Biochemist: The target is a methyltransferase domain-containing protein from Synechococcales, and the binder is a nanobody.

Target sequence: MPEPELMDDPLQARAYAEADFSCGDEALIQRLQEYLISLCKIPSPGSMIVDLGCGPGNICERLQRLWPEVMVLGIDGAQAMLDHALQRQKAMAAELKRLTYRCSNLSSLVNQCVDLKCSAALVVSNSLLHHLHDPNLLWQVTKYLAAPGAFVFHRDLRRPLSTKHAIALQQKHMQEAPSILIRDYLASLHAAFTLEEVQSQLVHAGLDHLHVIEVEDRYLDVFGTI

Starting nanobody: EVQLVESGGGLVQPGGSLRLSCAASRFTFSSFLMYWVRQAPGKGLEWVSEINANNGYTKYPDSVKGRFTISRDNAKNTLYLQMNSLRPEDTAVYYCAAMSISLSSGSSKLEHYRGQGTLVTVSS

The two are predicted to dock like this:
Amino acid sequence: MPEPELMDDPLQARAYAEADFSCGDEALIQRLQEYLISLCKIPSPGSMIVDLGCGPGNICERLQRLWPEVMVLGIDGAQAMLDHALQRQKAMAAELKRLTYRCSNLSSLVNQCVDLKCSAALVVSNSLLHHLHDPNLLWQVTKYLAAPGAFVFHRDLRRPLSTKHAIALQQKHMQEAPSILIRDYLASLHAAFTLEEVQSQLVHAGLDHLHVIEVEDRYLDVFGTI
Amino acid sequence: EVQLVESGGGLVQPGGSLRLSCAASRFTFSSFLMYWVRQAPGKGLEWVSEINANNGYTKYPDSVKGRFTISRDNAKNTLYLQMNSLRPEDTAVYYCAAMSISLSSGSSKLEHYRGQGTLVTVSS
Repeated sequence: MPEPELMDDPLQARAYAEADFSCGDEALIQRLQEYLISLCKIPSPGSMIVDLGCGPGNICERLQRLWPEVMVLGIDGAQAMLDHALQRQKAMAAELKRLTYRCSNLSSLVNQCVDLKCSAALVVSNSLLHHLHDPNLLWQVTKYLAAPGAFVFHRDLRRPLSTKHAIALQQKHMQEAPSILIRDYLASLHAAFTLEEVQSQLVHAGLDHLHVIEVEDRYLDVFGTI
Repeated sequence: EVQLVESGGGLVQPGGSLRLSCAASRFTFSSFLMYWVRQAPGKGLEWVSEINANNGYTKYPDSVKGRFTISRDNAKNTLYLQMNSLRPEDTAVYYCAAMSISLSSGSSKLEHYRGQGTLVTVSS
């Protein structure tokens, strides 16, 4: 059963905003840095990073703290998520000076955000791909935003082999999580793509030069230079 | 320990060609993204080329596209960089590098390796 593409339920948005994802978020940031250092793509001062499907801003905030002189733009289609992101940014304004947020869904982005065409040195997303009914939308928006020579990084869940495998992953990784997040996690695992399906999406989008790898027991990364 | 050893650098006139080699030991070539970076005198590292471990697709920055060709020989565990139409601005120390693309062994740490480099000087 497909997941909704937007997380605009206030209770769901609050649950995600209050949940502690710091361990996974820190691991994501560390891995992104390793790719960027290895491939000589650390963003220059004054350049822009775009975080697609930023939610309450967990990744955006970490990117801004990591590179204070880089502009960070978080984009999410769900205002309920961005309300939490803006509230958190206000509380930490001195540390997040170059972080901004914009409400737009991916299908409208190229029409509503024409100022962003070819503007990003780094395009990132986390846990966005499996929400998309048409995954090609992510790849087209990524190409639209990326400046020449830009780096891209997309992390998502990969689909487990079976329902039993999905339940084992939920039990391992969602200990003590609120019931709404547990339900969403299982739905996300079933909605996720396999590595082979993502490779096919990239071929279709003209992005088959990007790297796709399995990460840990539940993720995949798509990364490389556009 | 994993070792990457570059060779083939030297002095060459503008317009000339060189082929760099990188001999790799103690790892499976197919499990790594292989690439070249360079460092010109007084400059930072610059990515020069890479070869995709999954499908062999190659990628280059505009500064070398059409002049440089990356390739690999899995049987010899060797990476190559063919450099043609060399220019003075290509003068740099060239490094062979590898990044692990498989973490199915349960390791959470990405493995990165870089050789000691080989100097290419393009001068009249």

Where do they meet?

Structural biologist: The site joins a target helix, including R31, Y35, S38 and L39, to strands carrying H211, I213 and F223 and a loop with D208 and H209. Numbering is sequential along each chain, with no antibody scheme. The structures are predictions, and every effect on binding comes from a computed interface score rather than an experiment.

Biochemist: The starting nanobody is our reference until a design beats it. Its L103, in CDR3, rests against target V215. What does L103H do?

Structural biologist: It is far inferior by the score, and no reliable binding pose emerges. A polar ring may be a poor substitute for leucine beside a hydrophobic valine.

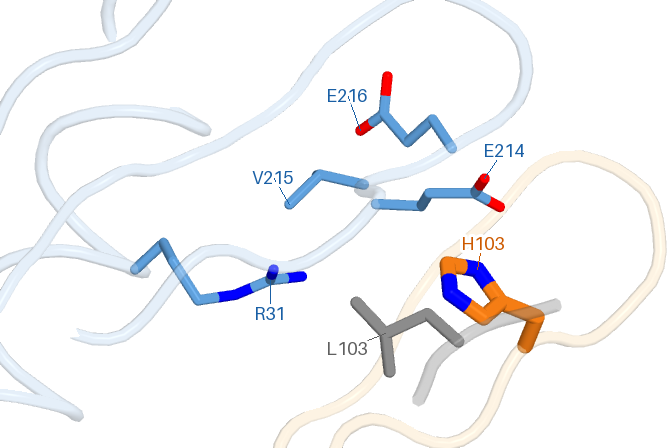
L103H near target R31, E214, V215 and E216, with the old side chain gray, the new one orange and target residues blue. Each close-up shows one of several predicted models, with close polar atoms joined by dashes; the description keeps to bonds found in a majority of the models.

Biochemist: L33V+L103Y alters that same leucine and CDR1's L33, which touches target L39 and H211. How does it fare?

Structural biologist: The pair is expected to hurt badly. The nanobody cannot be placed with confidence. Valine may fall short of its partners, or tyrosine may be too bulky, but their effects cannot be separated.

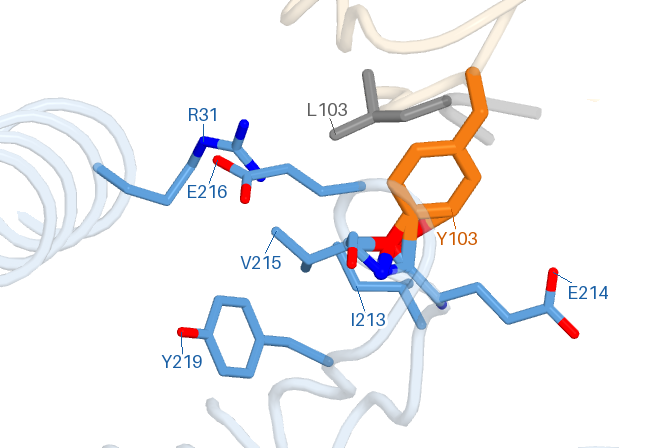
L103Y beside target R31, I213, V215 and Y219.

Biochemist: In CDR2, Y57 lies against target H209. What about Y57A?

Structural biologist: That design is far superior by the score and becomes the reference. Alanine still touches H209, while in the binder's framework W47 gains target T225 and V37 loses target C40. Perhaps a methyl group suffices here, and removing the ring lets the surfaces settle together.

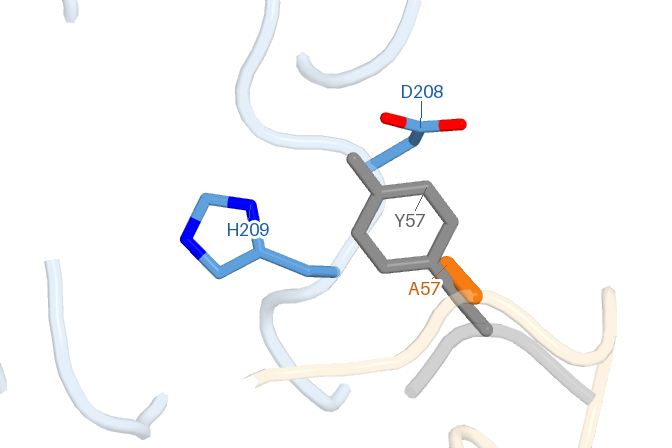
Y57A next to target D208 and H209.

Biochemist: K109 in CDR3 only grazes target R31. Does reversing its charge with K109D matter?

Structural biologist: The score is essentially unchanged, so K109 stays. Aspartate also just brushes R31, probably too loosely for the opposite charges to count.

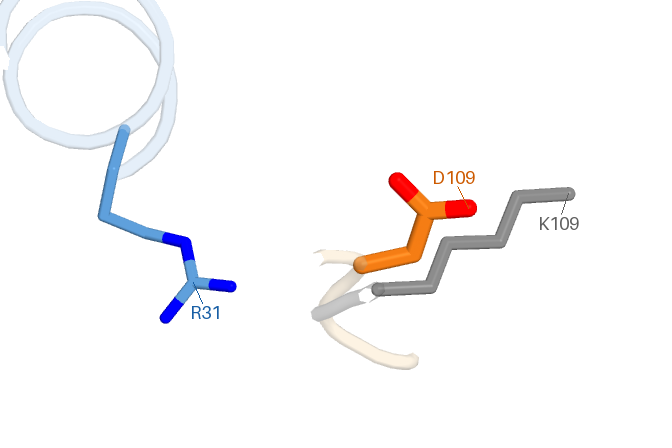
K109D with target R31.

Biochemist: In CDR2, E50 hydrogen-bonds to target H211, while N52 lies against it and bonds to the backbone of target H209 and L210. What happens with E50S+N52S?

Structural biologist: By the score it is much inferior to the reference, and it has no dependable pose. Serine can form hydrogen bonds too, but may lack the reach at one or both positions.

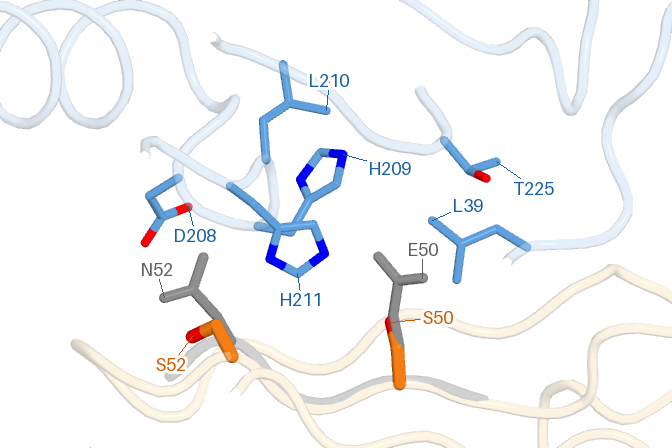
E50S+N52S laid onto the reference pose, near target H209, L210 and H211.

Biochemist: Binder A57 touches target H209. What if A57G removes its methyl group?

Structural biologist: That is expected to hurt greatly. Glycine keeps no steady contact with the target and may also loosen the loop. Alanine beats both glycine and tyrosine, which suggests that this spot needs a side chain but suits a small one.

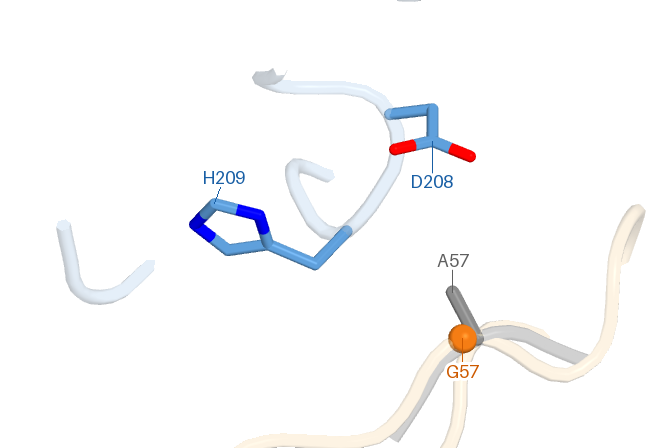
A57G beside target D208 and H209.

Biochemist: In CDR3, E111 has no lasting target contact, and H112 hydrogen-bonds to target S38. How does E111K+H112T compare?

Structural biologist: It is superior by the score, so both changes join Y57A in the reference. K111 makes no steady contact either, T112 only skims S38, and binder V37 regains target C40. The local contacts do not explain the gain, and neither change can be credited alone.

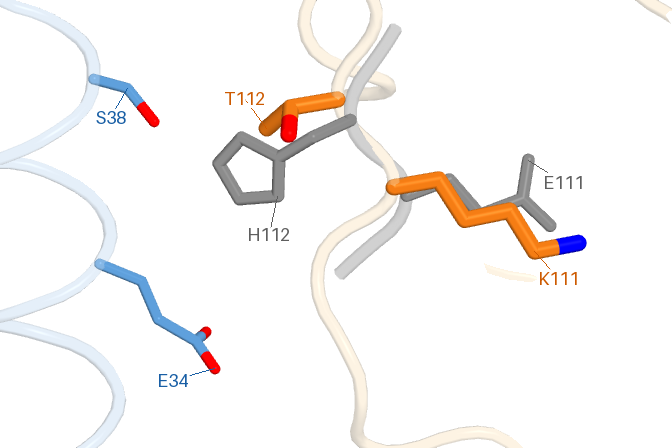
E111K+H112T with target E34 and S38.

Biochemist: Take N54L+K59Y, in CDR2. N54 scarcely reaches target Q199 and V212, while K59 lies along target H209 and hydrogen-bonds to the backbone of target I226.

Structural biologist: This design is far inferior by the score. L54 remains marginal, and Y59 keeps the backbone bond while touching target H209, T225 and I226. Nothing in those contacts accounts for the loss, so broader contact is no guarantee of improvement.

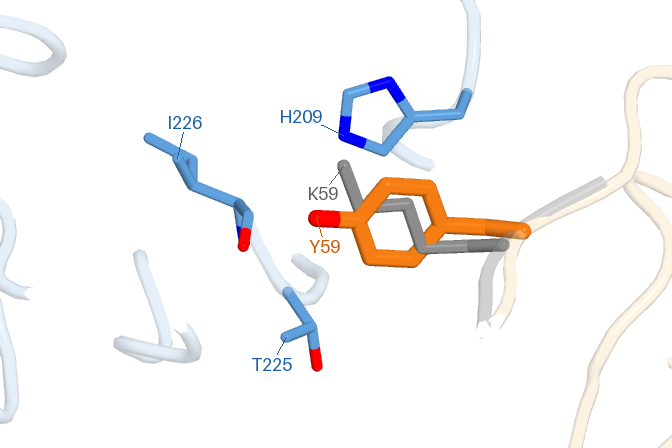
K59Y among target H209, T225 and I226.

Biochemist: The binder's own Y35, in CDR1, sits against target S38 and L39 and bonds to the S38 backbone. Binder N52 bonds to the backbone of target H209 and L210. What comes of Y35L+N52L?

Structural biologist: Together they are expected to hurt severely, and the pose becomes uncertain. Leucine side chains cannot make those hydrogen bonds, a plausible cause at either position.

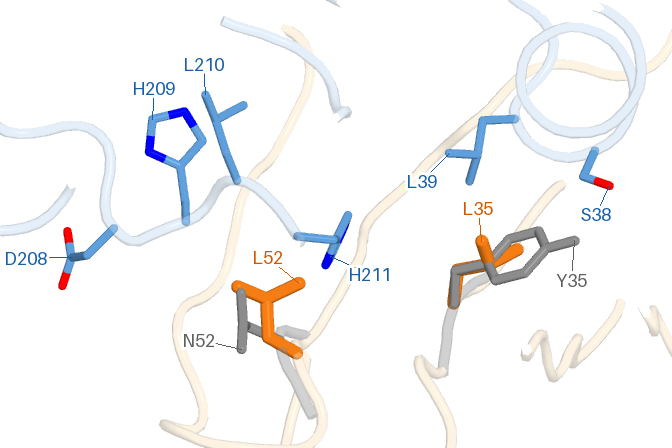
Y35L+N52L overlaid on the reference pose, with target S38, L39, H209 and L210.

Biochemist: And Y35F+E50G, where the binder's tyrosine bonds to target S38 and its glutamate to target H211?

Structural biologist: The score rates it far inferior, and no convincing placement is found. Phenylalanine keeps the ring without the hydroxyl, and glycine removes the acid entirely. Losing either polar group could be responsible.

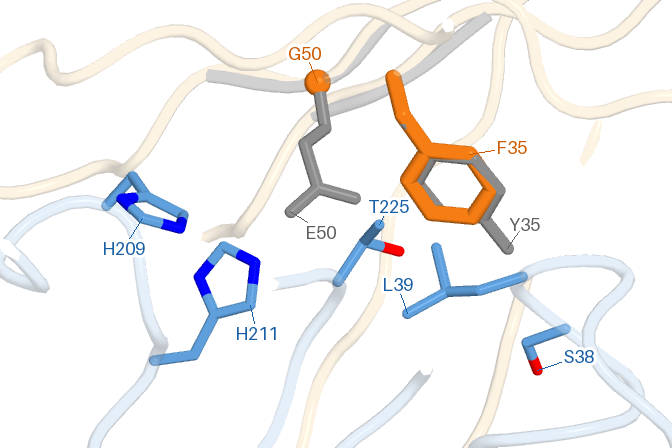
Y35F+E50G placed on the reference pose, near target S38, L39 and H211.

Biochemist: Binder L33 now nestles against target H211 and F223. What is the effect of L33E?

Structural biologist: It is expected to hurt a great deal. E33 hydrogen-bonds to H211, but the pose shifts. Binder E50 trades H211 for target T225, and binder Y35 and W47 lose their packing against target S38 and L39, respectively. The new acid seems to compete for the histidine at the expense of the surrounding fit.

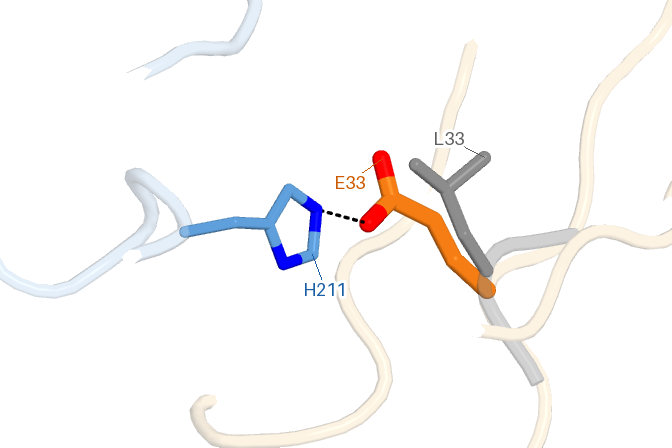
L33E at target H211, with the old binder laid onto the new pose.

Biochemist: L110 in CDR3 covers R31, E34 and Y35 of the target helix. What does L110F do?

Structural biologist: It comes out about level, and the reference keeps leucine. Phenylalanine covers the same residues, though the backbone of binder S108 loses its hydrogen bond to target R31. This patch appears to accept either hydrophobic side chain.

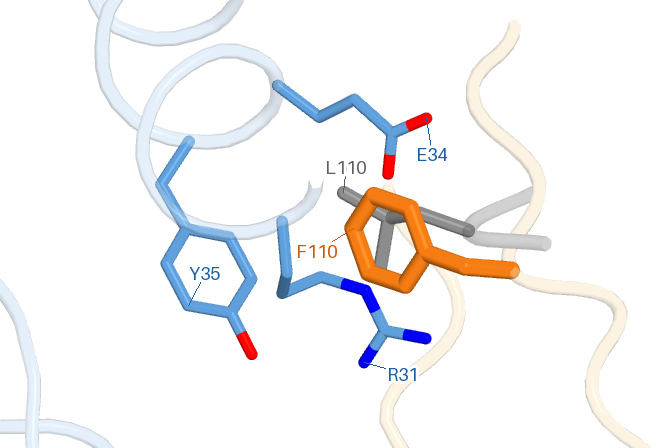
L110F against target R31, E34 and Y35.

Biochemist: M99, also in CDR3, contacts target Y35, L39 and F223. How about M99Y?

Structural biologist: That design is inferior by a wide margin on the score, with no trustworthy pose. Flexible methionine probably fits this hydrophobic patch between helix and strand in a way that a rigid ring cannot.

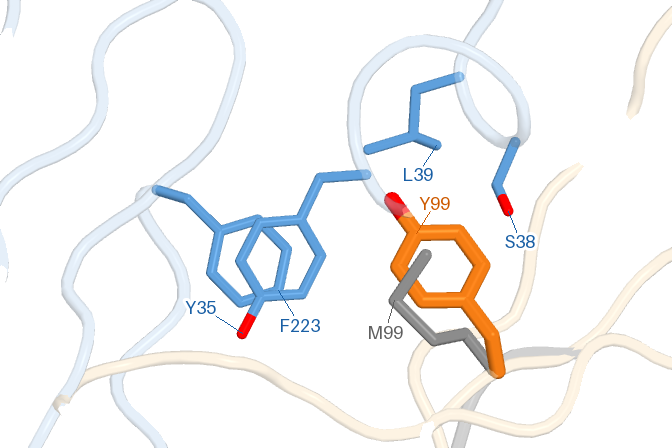
M99Y laid onto the reference pose, with target Y35, L39 and F223.

Biochemist: Binder E50 bonds to target H211, and binder L103 now only brushes target R31 and E214. What follows from E50R+L103R?

Structural biologist: The changes are expected to hurt heavily, and the nanobody docks differently. R50 bonds to the backbone of target I37 and S38, while R103 bonds to target H211 and the backbone of H209 and L210. One or both long, positive side chains may be incompatible with the reference arrangement.

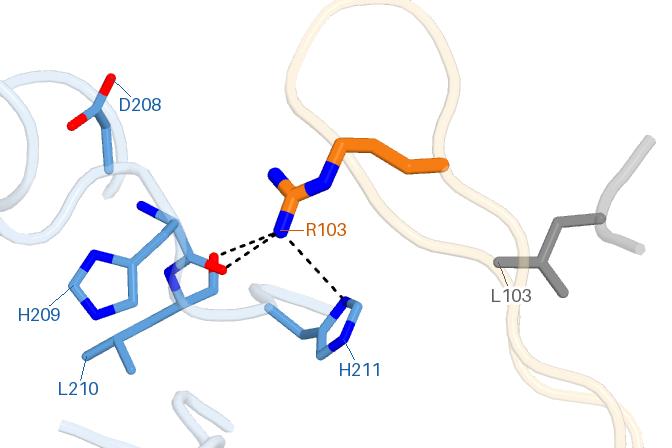
L103R near target H209, L210 and H211, with the old binder laid onto the new pose.

Biochemist: Consider N52V+K59L. Both original side chains bond to target backbone, N52 at H209 and L210, and K59 at I226.

Structural biologist: It is inferior by the score. V52 touches target H209 and H211, and L59 touches H209, but the backbone bonds are gone. Binder L33 also loses target F223, and binder W47 loses target T225. Nonpolar contact apparently does not make up for these losses.

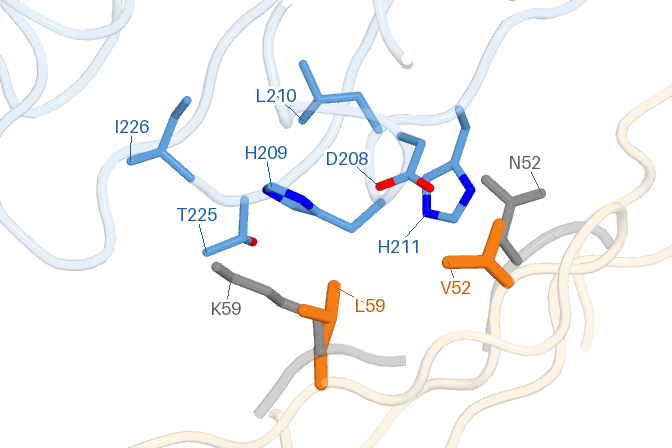
N52V+K59L beside target H209, L210, H211 and I226.

Biochemist: What about E50N alone, at the binder glutamate that bonds to target H211?

Structural biologist: It is expected to hurt sharply, and no pose is well supported. Asparagine is shorter and neutral, so glutamate's reach, charge or both probably matter. That fits the other designs that replace E50.

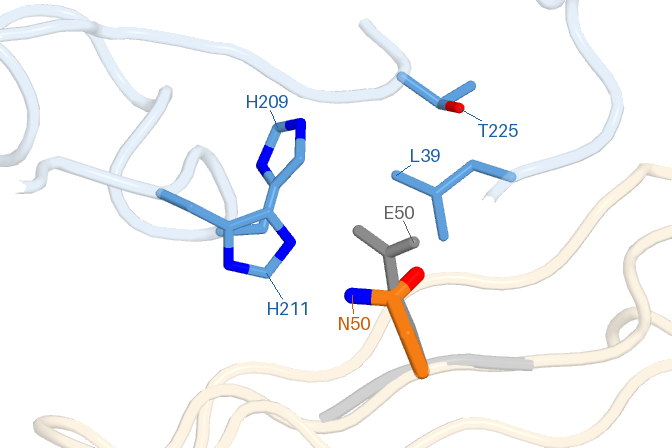
E50N overlaid on the reference pose, near target L39, H209, H211 and T225.

Biochemist: Which design is best overall?

Structural biologist: The one carrying Y57A+E111K+H112T. It is far superior to the start by the score, and its interface is predicted with confidence.

Its sequence: EVQLVESGGGLVQPGGSLRLSCAASRFTFSSFLMYWVRQAPGKGLEWVSEINANNGATKYPDSVKGRFTISRDNAKNTLYLQMNSLRPEDTAVYYCAAMSISLSSGSSKLKTYRGQGTLVTVSS

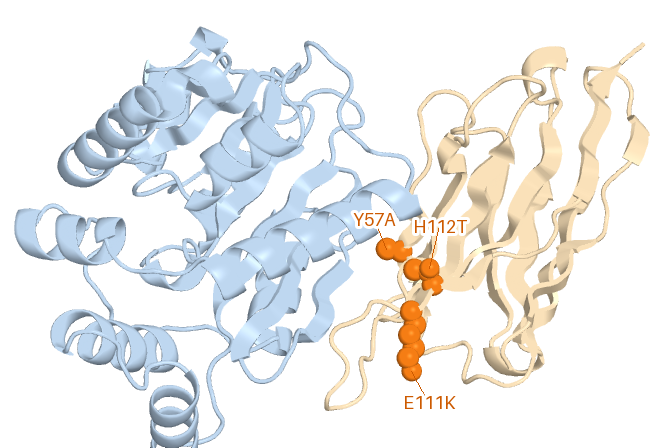
The whole final complex, with the target pale blue, the binder pale orange and the side chains of Y57A+E111K+H112T as orange spheres.

Biochemist: So what does this target want from a binder?

Structural biologist: The predictions favor well-placed polar groups: glutamate at binder position 50 for target H211, and binder Y35, N52 and K59 for the target's backbone. The case for E50 is the most direct, since the others change only in pairs.

They also favor hydrophobic packing around those bonds: binder L33 against target H211 and F223, a flexible M99 between helix and strand, and leucine or phenylalanine at 110 along the helix. Framework V37 and W47 cover target C40, though no design varies them. Position 57 does best with alanine, leucine beats histidine at 103, and K111 with T112 is favored as a pair.

The predictions argue against glycine or tyrosine at 57, tyrosine at 99, glutamate at 33, any of these replacements for E50, and trading the bonds to the target's backbone for nonpolar contact.